# Mutations in a minibinder against a SUKH-4 immunity protein

The target was the SUKH-4 immunity protein of a toxin-antitoxin system from Actinomycetes.

Target sequence: MNQKTLRLVGYWDDPSAPDGWPDVHAFLADNLPSEERDAVAAYLRSGTVFVASAGFSICRLCGVLNGSTELTDGEHFVWPEGLGHYVESHNVRLPAEVLEVARRGAARPVDPFAFERALFETHELTIEERWWRSLPATDNQSA

Starting binder: NEILRRLLERLRELHARFRAIADKLMDGHGRGGPSEEEKRELDELERQVREVAKRYAEESGDPEAYLIMFAGSEN

Folding the sequences together gives this model.
């Protein structure tokens, strides 16, 4: 039996409904190298849509509608569609673990039905929130 | 489990419909956002997704399945 855990990335604190998510302001970088930003953004855009709750995501920083679904690479991460907006438009620097995967190139295509069965029906895949929730308390480098 | 499969298929249908409307609205930048009718339709689809996801979590015995399904709306 192949058991795999994916890490959740890119959920932000909302003071009106605190759930222990990181504060996006702690991730702002003044000098995000364009090569890093572009690689991470391209990786995030290449994710596969899978079934998730319906709703709009509103950027905490500028108020635009930036997404309505969840994306995955099937192996490492699950992230909200709007995460790419934070990287591209606001120079949000994601953890090195995300950058390492992004530098390998675009996410491989995922069969969303097989992914959903493994996640929701058979539980061969699980999503871990603990790693993301622990940031930036362990590595806060924002100005 | 056939009940869980049918619930997931229903979630896919609802999500696809929501997505089609949401994509139109996001592509129409600078027009003042969704109309009141569009907002009501999206709210109703979101409500139905929540109800089906809740039934899924109940049938599966896994309340975290429900929470994962809603994570994207909080970004």
């Amino acid at each position: 039996m192949n058991q795999k855990t994916l890490r959740l990335v890119g959920y932000w604190d909302d003071p009106s409904a605190p759930d222990g998510w990181p504060d996006v302001h702690a991730f702002l970088a003044d000098n995000l190298p364009s090569e890093e930003r572009d690689a991470v953004a391209a990786y995030l855009r290449s994710g596969t849509v899978f079934v998730a709750s319906a709703g709009f995501s509103i950027c905490r920083l500028c108020g635009v509608l930036n997404g309505s679904t969840e994306l995955t690479d099937g192996e490492h991460f699950v992230w909200p569609e709007g995460l790419g907006h934070y990287v591209e438009s606001h120079n949000v620097r994601l953890p090195a673990e995300v950058l390492e995967v992004a530098r390998r190139g675009a996410a491989r295509p995922v069969d969303p039905f097989a992914f959903e069965r493994a996640l929701f029906e058979t539980h061969e895949l699980t999503i871990e929130e603990r790693w993301w929730r622990s940031l930036p308390a362990t590595d806060n480098q924002s100005a | 489990n056939e009940i869980l499969r049918r619930l997931l298929e229903r979630l896919r249908e609802l999500h696809a419909r929501f997505r089609a409307i949401a994509d139109k609205l996001m592509d129409g930048h600078g027009r003042g956002g969704p109309s009141e009718e569009e907002k009501r339709e999206l709210d109703e689809l979101e409500r139905q997704v929540r109800e089906v996801a809740k039934r899924y979590a109940e049938e599966s015995g896994d309340p975290e399945a429900y929470l994962i399904m809603f994570a994207g709306s909080e970004n």

All structures and effects on binding reported here were computed, not measured.

1. The first step changed the binder's C-terminal loop: A to E at position 71, E to Q at 74 and N to D at 75. Residue 71 had grazed target Y11 and E70, the backbones of 74 and 75 hydrogen-bonded to target R60, and 75 also met P80. The variant ranked higher and became the parent. Binder E71 settled against target Y11, but both R60 bonds disappeared, so the contacts did not readily explain the gain.

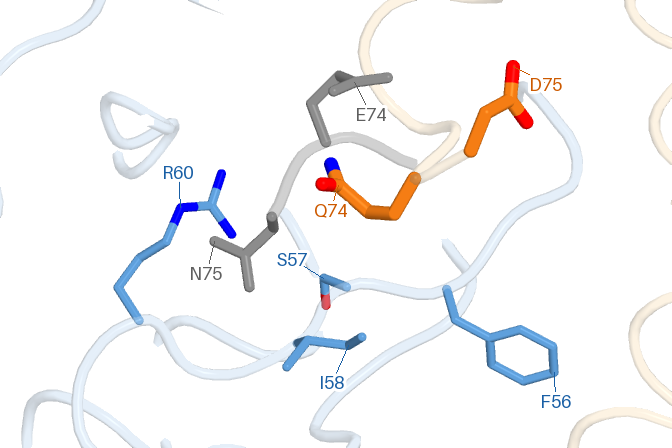
Mutations at 74 (E to Q) and 75 (N to D), with the old binder overlaid on the new pose: old side chains gray, new ones orange, and target F56, S57, I58 and R60 blue. Each close-up shows one of several predicted models, with close polar atoms joined by dashes; only those that persist from model to model count as bonds in the text.

2. F to Q at position 18 and A to L at 22, in helix 1, accompanied S to T at loop position 73. Both helix residues had rested on target F56, with 18 also covering A54 and G55, while 73 only skimmed that loop. A large predicted loss followed, and the parent stayed. No reliable pose emerged, though removing an aromatic ring and crowding its neighbor may have spoiled the fit around target F56.

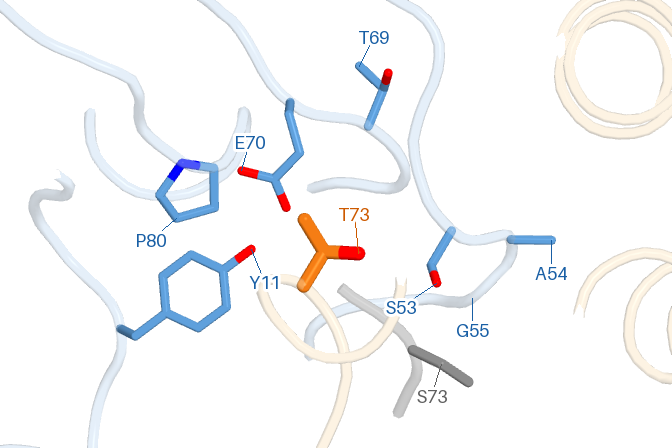
S to T at position 73, overlaid on the parent's pose near target S53, A54 and G55.

3. This step combined R to Q at position 19, V to N at 49 and Q to L at 74. Binder R19 had formed a salt bridge with target E81, helix 2 residue 49 lay against target S53 and A54, and 74 brushed target G55 to S57. The design ranked far lower and was dropped. Its placement was uncertain; the lost charge and a polar amide at a packing position were plausible causes.

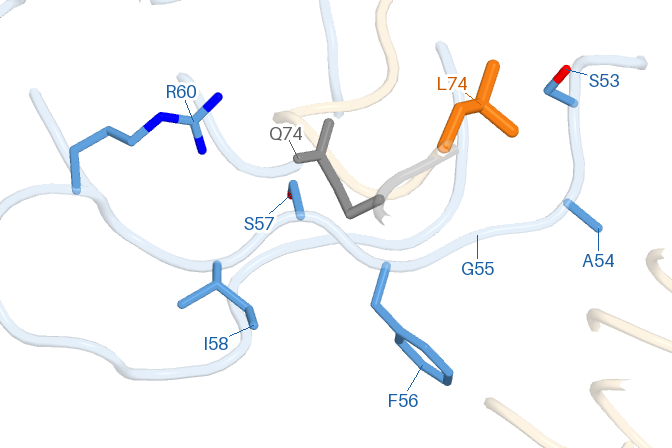
Q to L at position 74, overlaid on the parent's pose near target G55, F56, S57 and R60.

4. L to F at position 8 and L to A at 11, both in helix 1, came with E to R at 71. These sites had touched target E116 and E121, V51 (lightly) and Y11, respectively. The result was a predicted loss, leaving the parent in place. Without a dependable pose, the cause remained open.

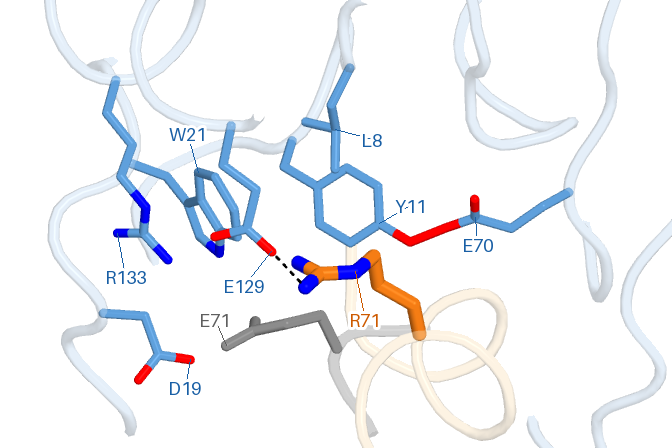
E to R at position 71, with target Y11, E70 and E129.

5. The mutations were L to G at position 11, E to R at 64, F to M at 70 and G to S at 72. Residues 11 and 72 had made only glancing contacts. In helix 3, residue 64 sat near the like-charged target E129, and the backbone of 70 bonded to target S53. The variant ranked far lower and was discarded. It could not be placed confidently; glycine may have destabilized helix 1.

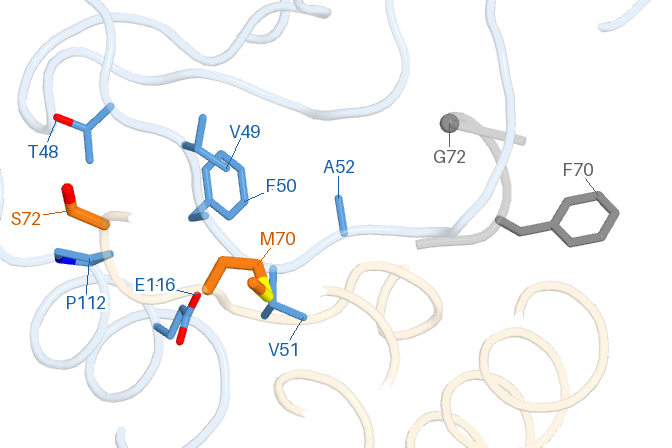
F to M at position 70 and G to S at 72, overlaid on the parent's pose with target V49, F50, V51 and A52.

6. I to L at position 68, E to L at 71 and S to T at 73 replaced residues touching target I127, Y11 and, faintly, S53 to F56. The ranking was essentially unchanged, so the parent was kept. The new side chains added packing against target F120, L8 and S53, respectively, perhaps offset by contacts lost elsewhere with E121 and F56.

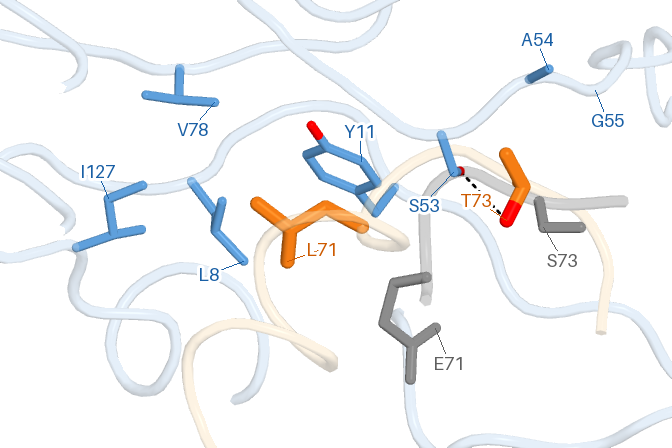
E to L at position 71 and S to T at 73, with target L8, Y11 and S53.

7. Next came L to Y at position 25, L to K at 67 and E to A at 71. Residues 25 and 71 had leaned on target F56 and Y11, while 67 scarcely reached target E129. A predicted gain made this the new parent. The pose shifted, and binder K67 formed a salt bridge with target E129 despite the nearby target R133. That pairing may have helped, since binder Y25 made little contact and A71 simply stayed on target Y11.

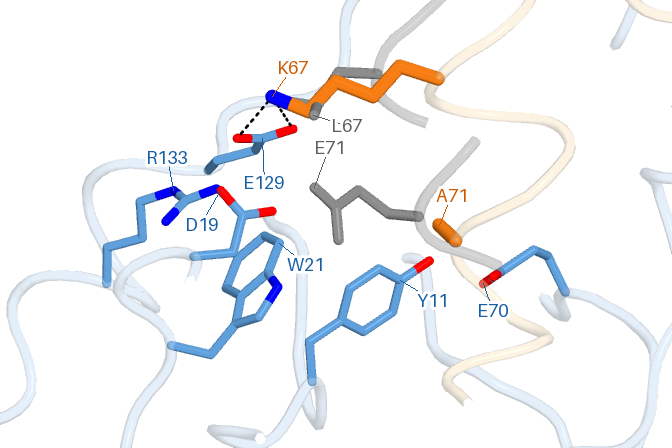
E to A at position 71 and L to K at 67, with target Y11, E129 and R133.

8. D to I at loop position 27 joined V to R at 49 and Q to I at 74. Residue 27 had shared a backbone hydrogen bond with target L65, 49 contacted target A54, and 74 met target Y11 and bonded to the W12 backbone. The design ranked far below the parent and was set aside. No pose was trustworthy, but arginine probably suited the close packing at 49 poorly, and isoleucine lacked glutamine's hydrogen-bonding side chain.

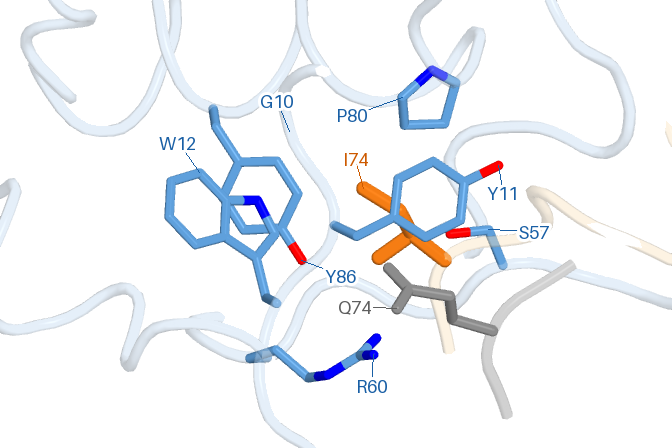
Q to I at position 74, with target Y11, W12 and R60.

9. This step made L to Y at position 4, R to K at 12, L to F at 42 and A to G at 71. The old residues had contacted target E121, F113 and E116, F56, and Y11, in that order. The variant ranked lower, and the parent remained. Binder K12 kept the salt bridge to target E116 but left F113, and binder G71 had no stable contact, suggesting that reduced packing was the cost.

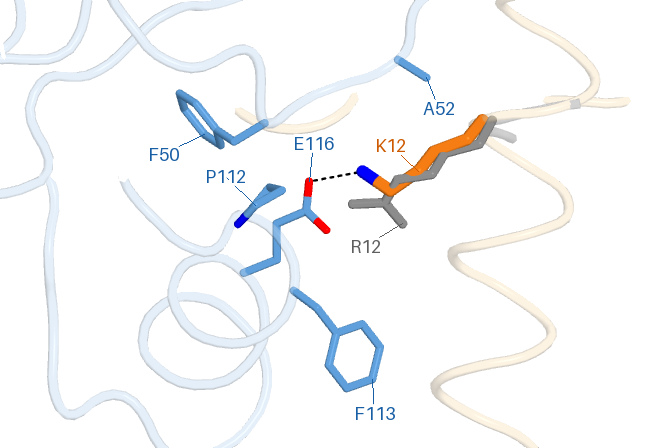
R to K at position 12, with target F113 and E116.

10. L to A at position 8 was combined with Y to A at 56 and S to D at 60, both in helix 2. Binder Y56 had lain against target F120, while 8 and 60 grazed target E116 and F120. The outcome was a predicted loss, and nothing was retained. The pose moved and none of the new residues held a contact; uncovering the hydrophobic target F120 probably contributed.

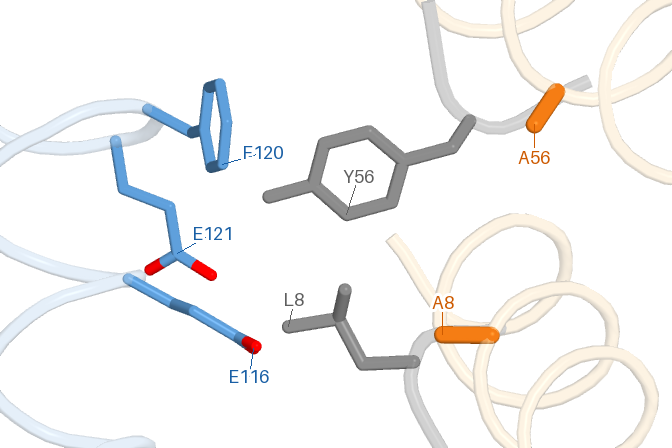
Y to A at position 56 and L to A at 8, with target E116, F120 and E121.

11. The mutations were D to E at position 27, V to I at 49, F to T at 70 and D to N at 75. Residue 27 had bonded to the target L65 backbone and 49 touched target A54, whereas 70 and 75 had little or no contact. The variant ranked far higher and became the parent. Binder E27 kept its bond, added a salt bridge to target R45 and reached H85. Binder I49 and T70 both met target A54, and binder N75 engaged target P80 and Y86. Glutamate's extra reach likely helped, although no mutation was tested alone.

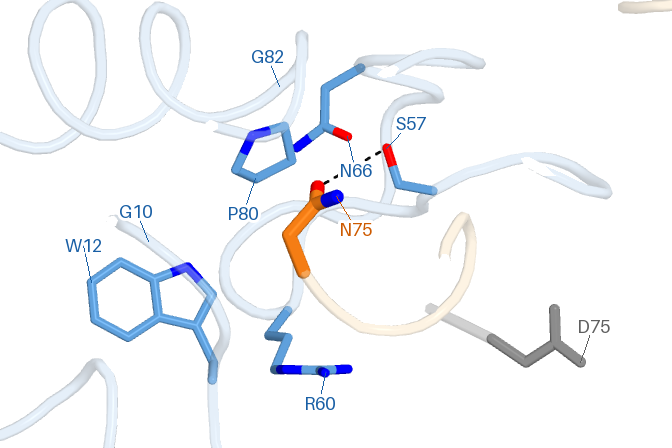
D to N at position 75, with the old binder overlaid on the new pose near target W12, R60 and P80.

12. E to D at position 27, L to F at 42 and A to V at 71 altered the partners of target R45, F56 and Y11. The predicted loss was large, and the parent stood. Binder D27 kept only the backbone bond, while F42 and V71 preserved their packing. The shorter acid's failure to reach target R45 and H85 was a likely cause, though added bulk at the other sites could have mattered.

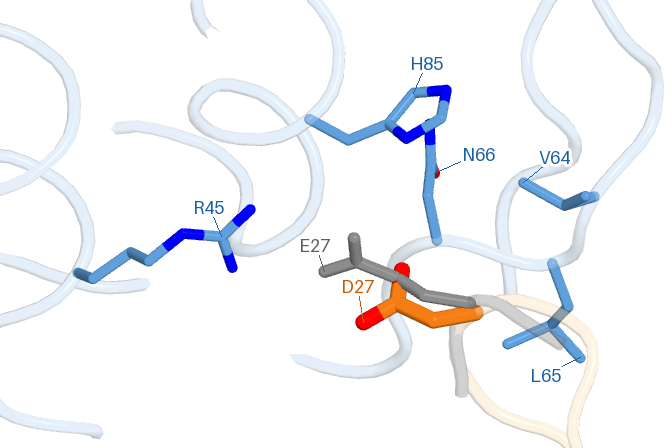
E to D at position 27, with target R45, L65 and H85.

13. R to E at position 5 and H to W at 15, in helix 1, accompanied Q to L at 74. Residue 5 had paired with target E121, 15 hydrogen-bonded to target T69, and 74 bonded to target W12, W21 and R60. This design ranked lower and was not kept. Binder E5 faced a like charge, W15 moved onto target A52 and S53, and binder L74 almost lost contact. Repulsion and missing hydrogen bonds plausibly outweighed the new packing.

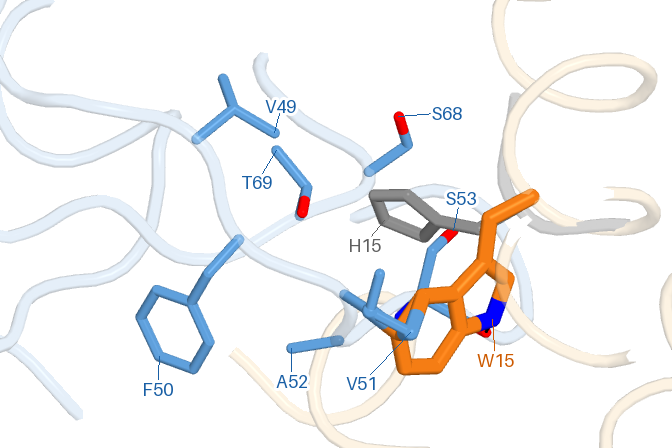
H to W at position 15, with target V51, A52, S53 and T69.

14. This step introduced R to Y at position 12, F to D at 18, M to V at 26 and E to Y at 27. Residues 12 and 27 had formed salt bridges with target E116 and R45, while 18 and 26 rested on target F56. It ranked far lower, leaving the parent unchanged. Both bridges vanished, and binder D18 left target F56 to bond with the S53 and A54 backbone, apparently a poor exchange for aromatic packing.

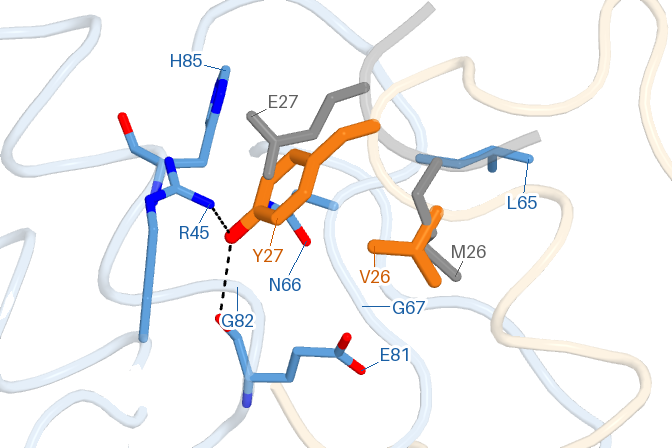
E to Y at position 27 and M to V at 26, with target R45, N66, E81 and H85.

15. F to Y at position 18, R to K at 19 and Y to R at 56 were made together. Residue 18 had covered target G55, F56 and S68; 19 engaged target V49, S68, T69 and E81; and 56 both packed against and hydrogen-bonded to target F120. A large predicted loss kept the parent in place. Binder Y18 gained a bond to the target F56 backbone, but binder K19 retained only its salt bridge and R56 only its packing. The original residues' combination of packing and hydrogen bonding seemed important.

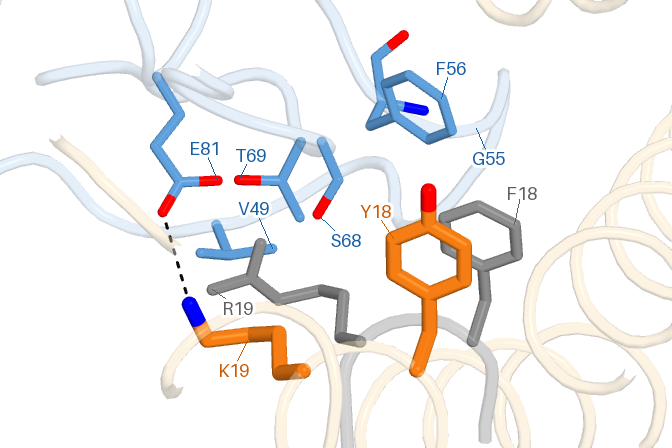
F to Y at position 18 and R to K at 19, with target F56, S68 and E81.

16. L to V at position 11, A to R at 71 and Q to E at 74 changed residues contacting target V51, Y11 and the W12, W21 and R60 group, respectively. The variant ranked lower and was dropped. Binder R71 gained salt bridges to target E70 and E129, but binder E74 kept only its backbone bond to target R60, and residue 11 moved to target A52. The new charge pairs apparently did not make up for the lost contacts.

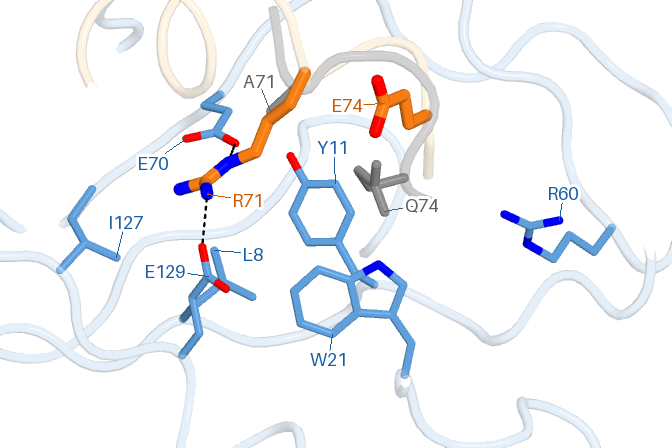
A to R at position 71 and Q to E at 74, with target Y11, R60, E70 and E129.

The design from step 11 was the best overall and ranked far above the start, with a confidently predicted interface. It carried Y25, E27, I49, K67, T70 and Q74, while positions 71 and 75 had returned to their starting residues.

Final binder: NEILRRLLERLRELHARFRAIADKYMEGHGRGGPSEEEKRELDELERQIREVAKRYAEESGDPEAYKIMTAGSQN

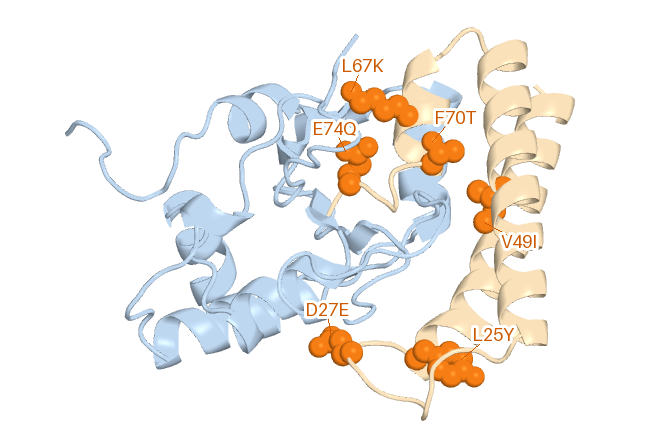
The final complex, with the target pale blue, the binder pale orange and side chains that differ from the start as orange spheres.

Because mutations came in groups, preferences at single positions remained inferences. The predictions favored hydrophobic cover for target F56 (binder F18, A22, M26 and L42), F120 (binder L8, Y56, I68 and M69), V51 (binder L11) and A54 (binder I49). Around these patches they favored long, complementary charges: binder R5, R12, R19 and K67 opposite target E121, E116, E81 and E129, and binder E27 opposite target R45. Hydrogen-bonding side chains suited binder positions 15 and 74, and alanine sufficed at 71. The rankings argued against polar replacements at binder positions 18 and 49, smaller residues at 11 and 56, aspartate at 27, aliphatic residues at 74, and lysine for arginine at 12 or 19.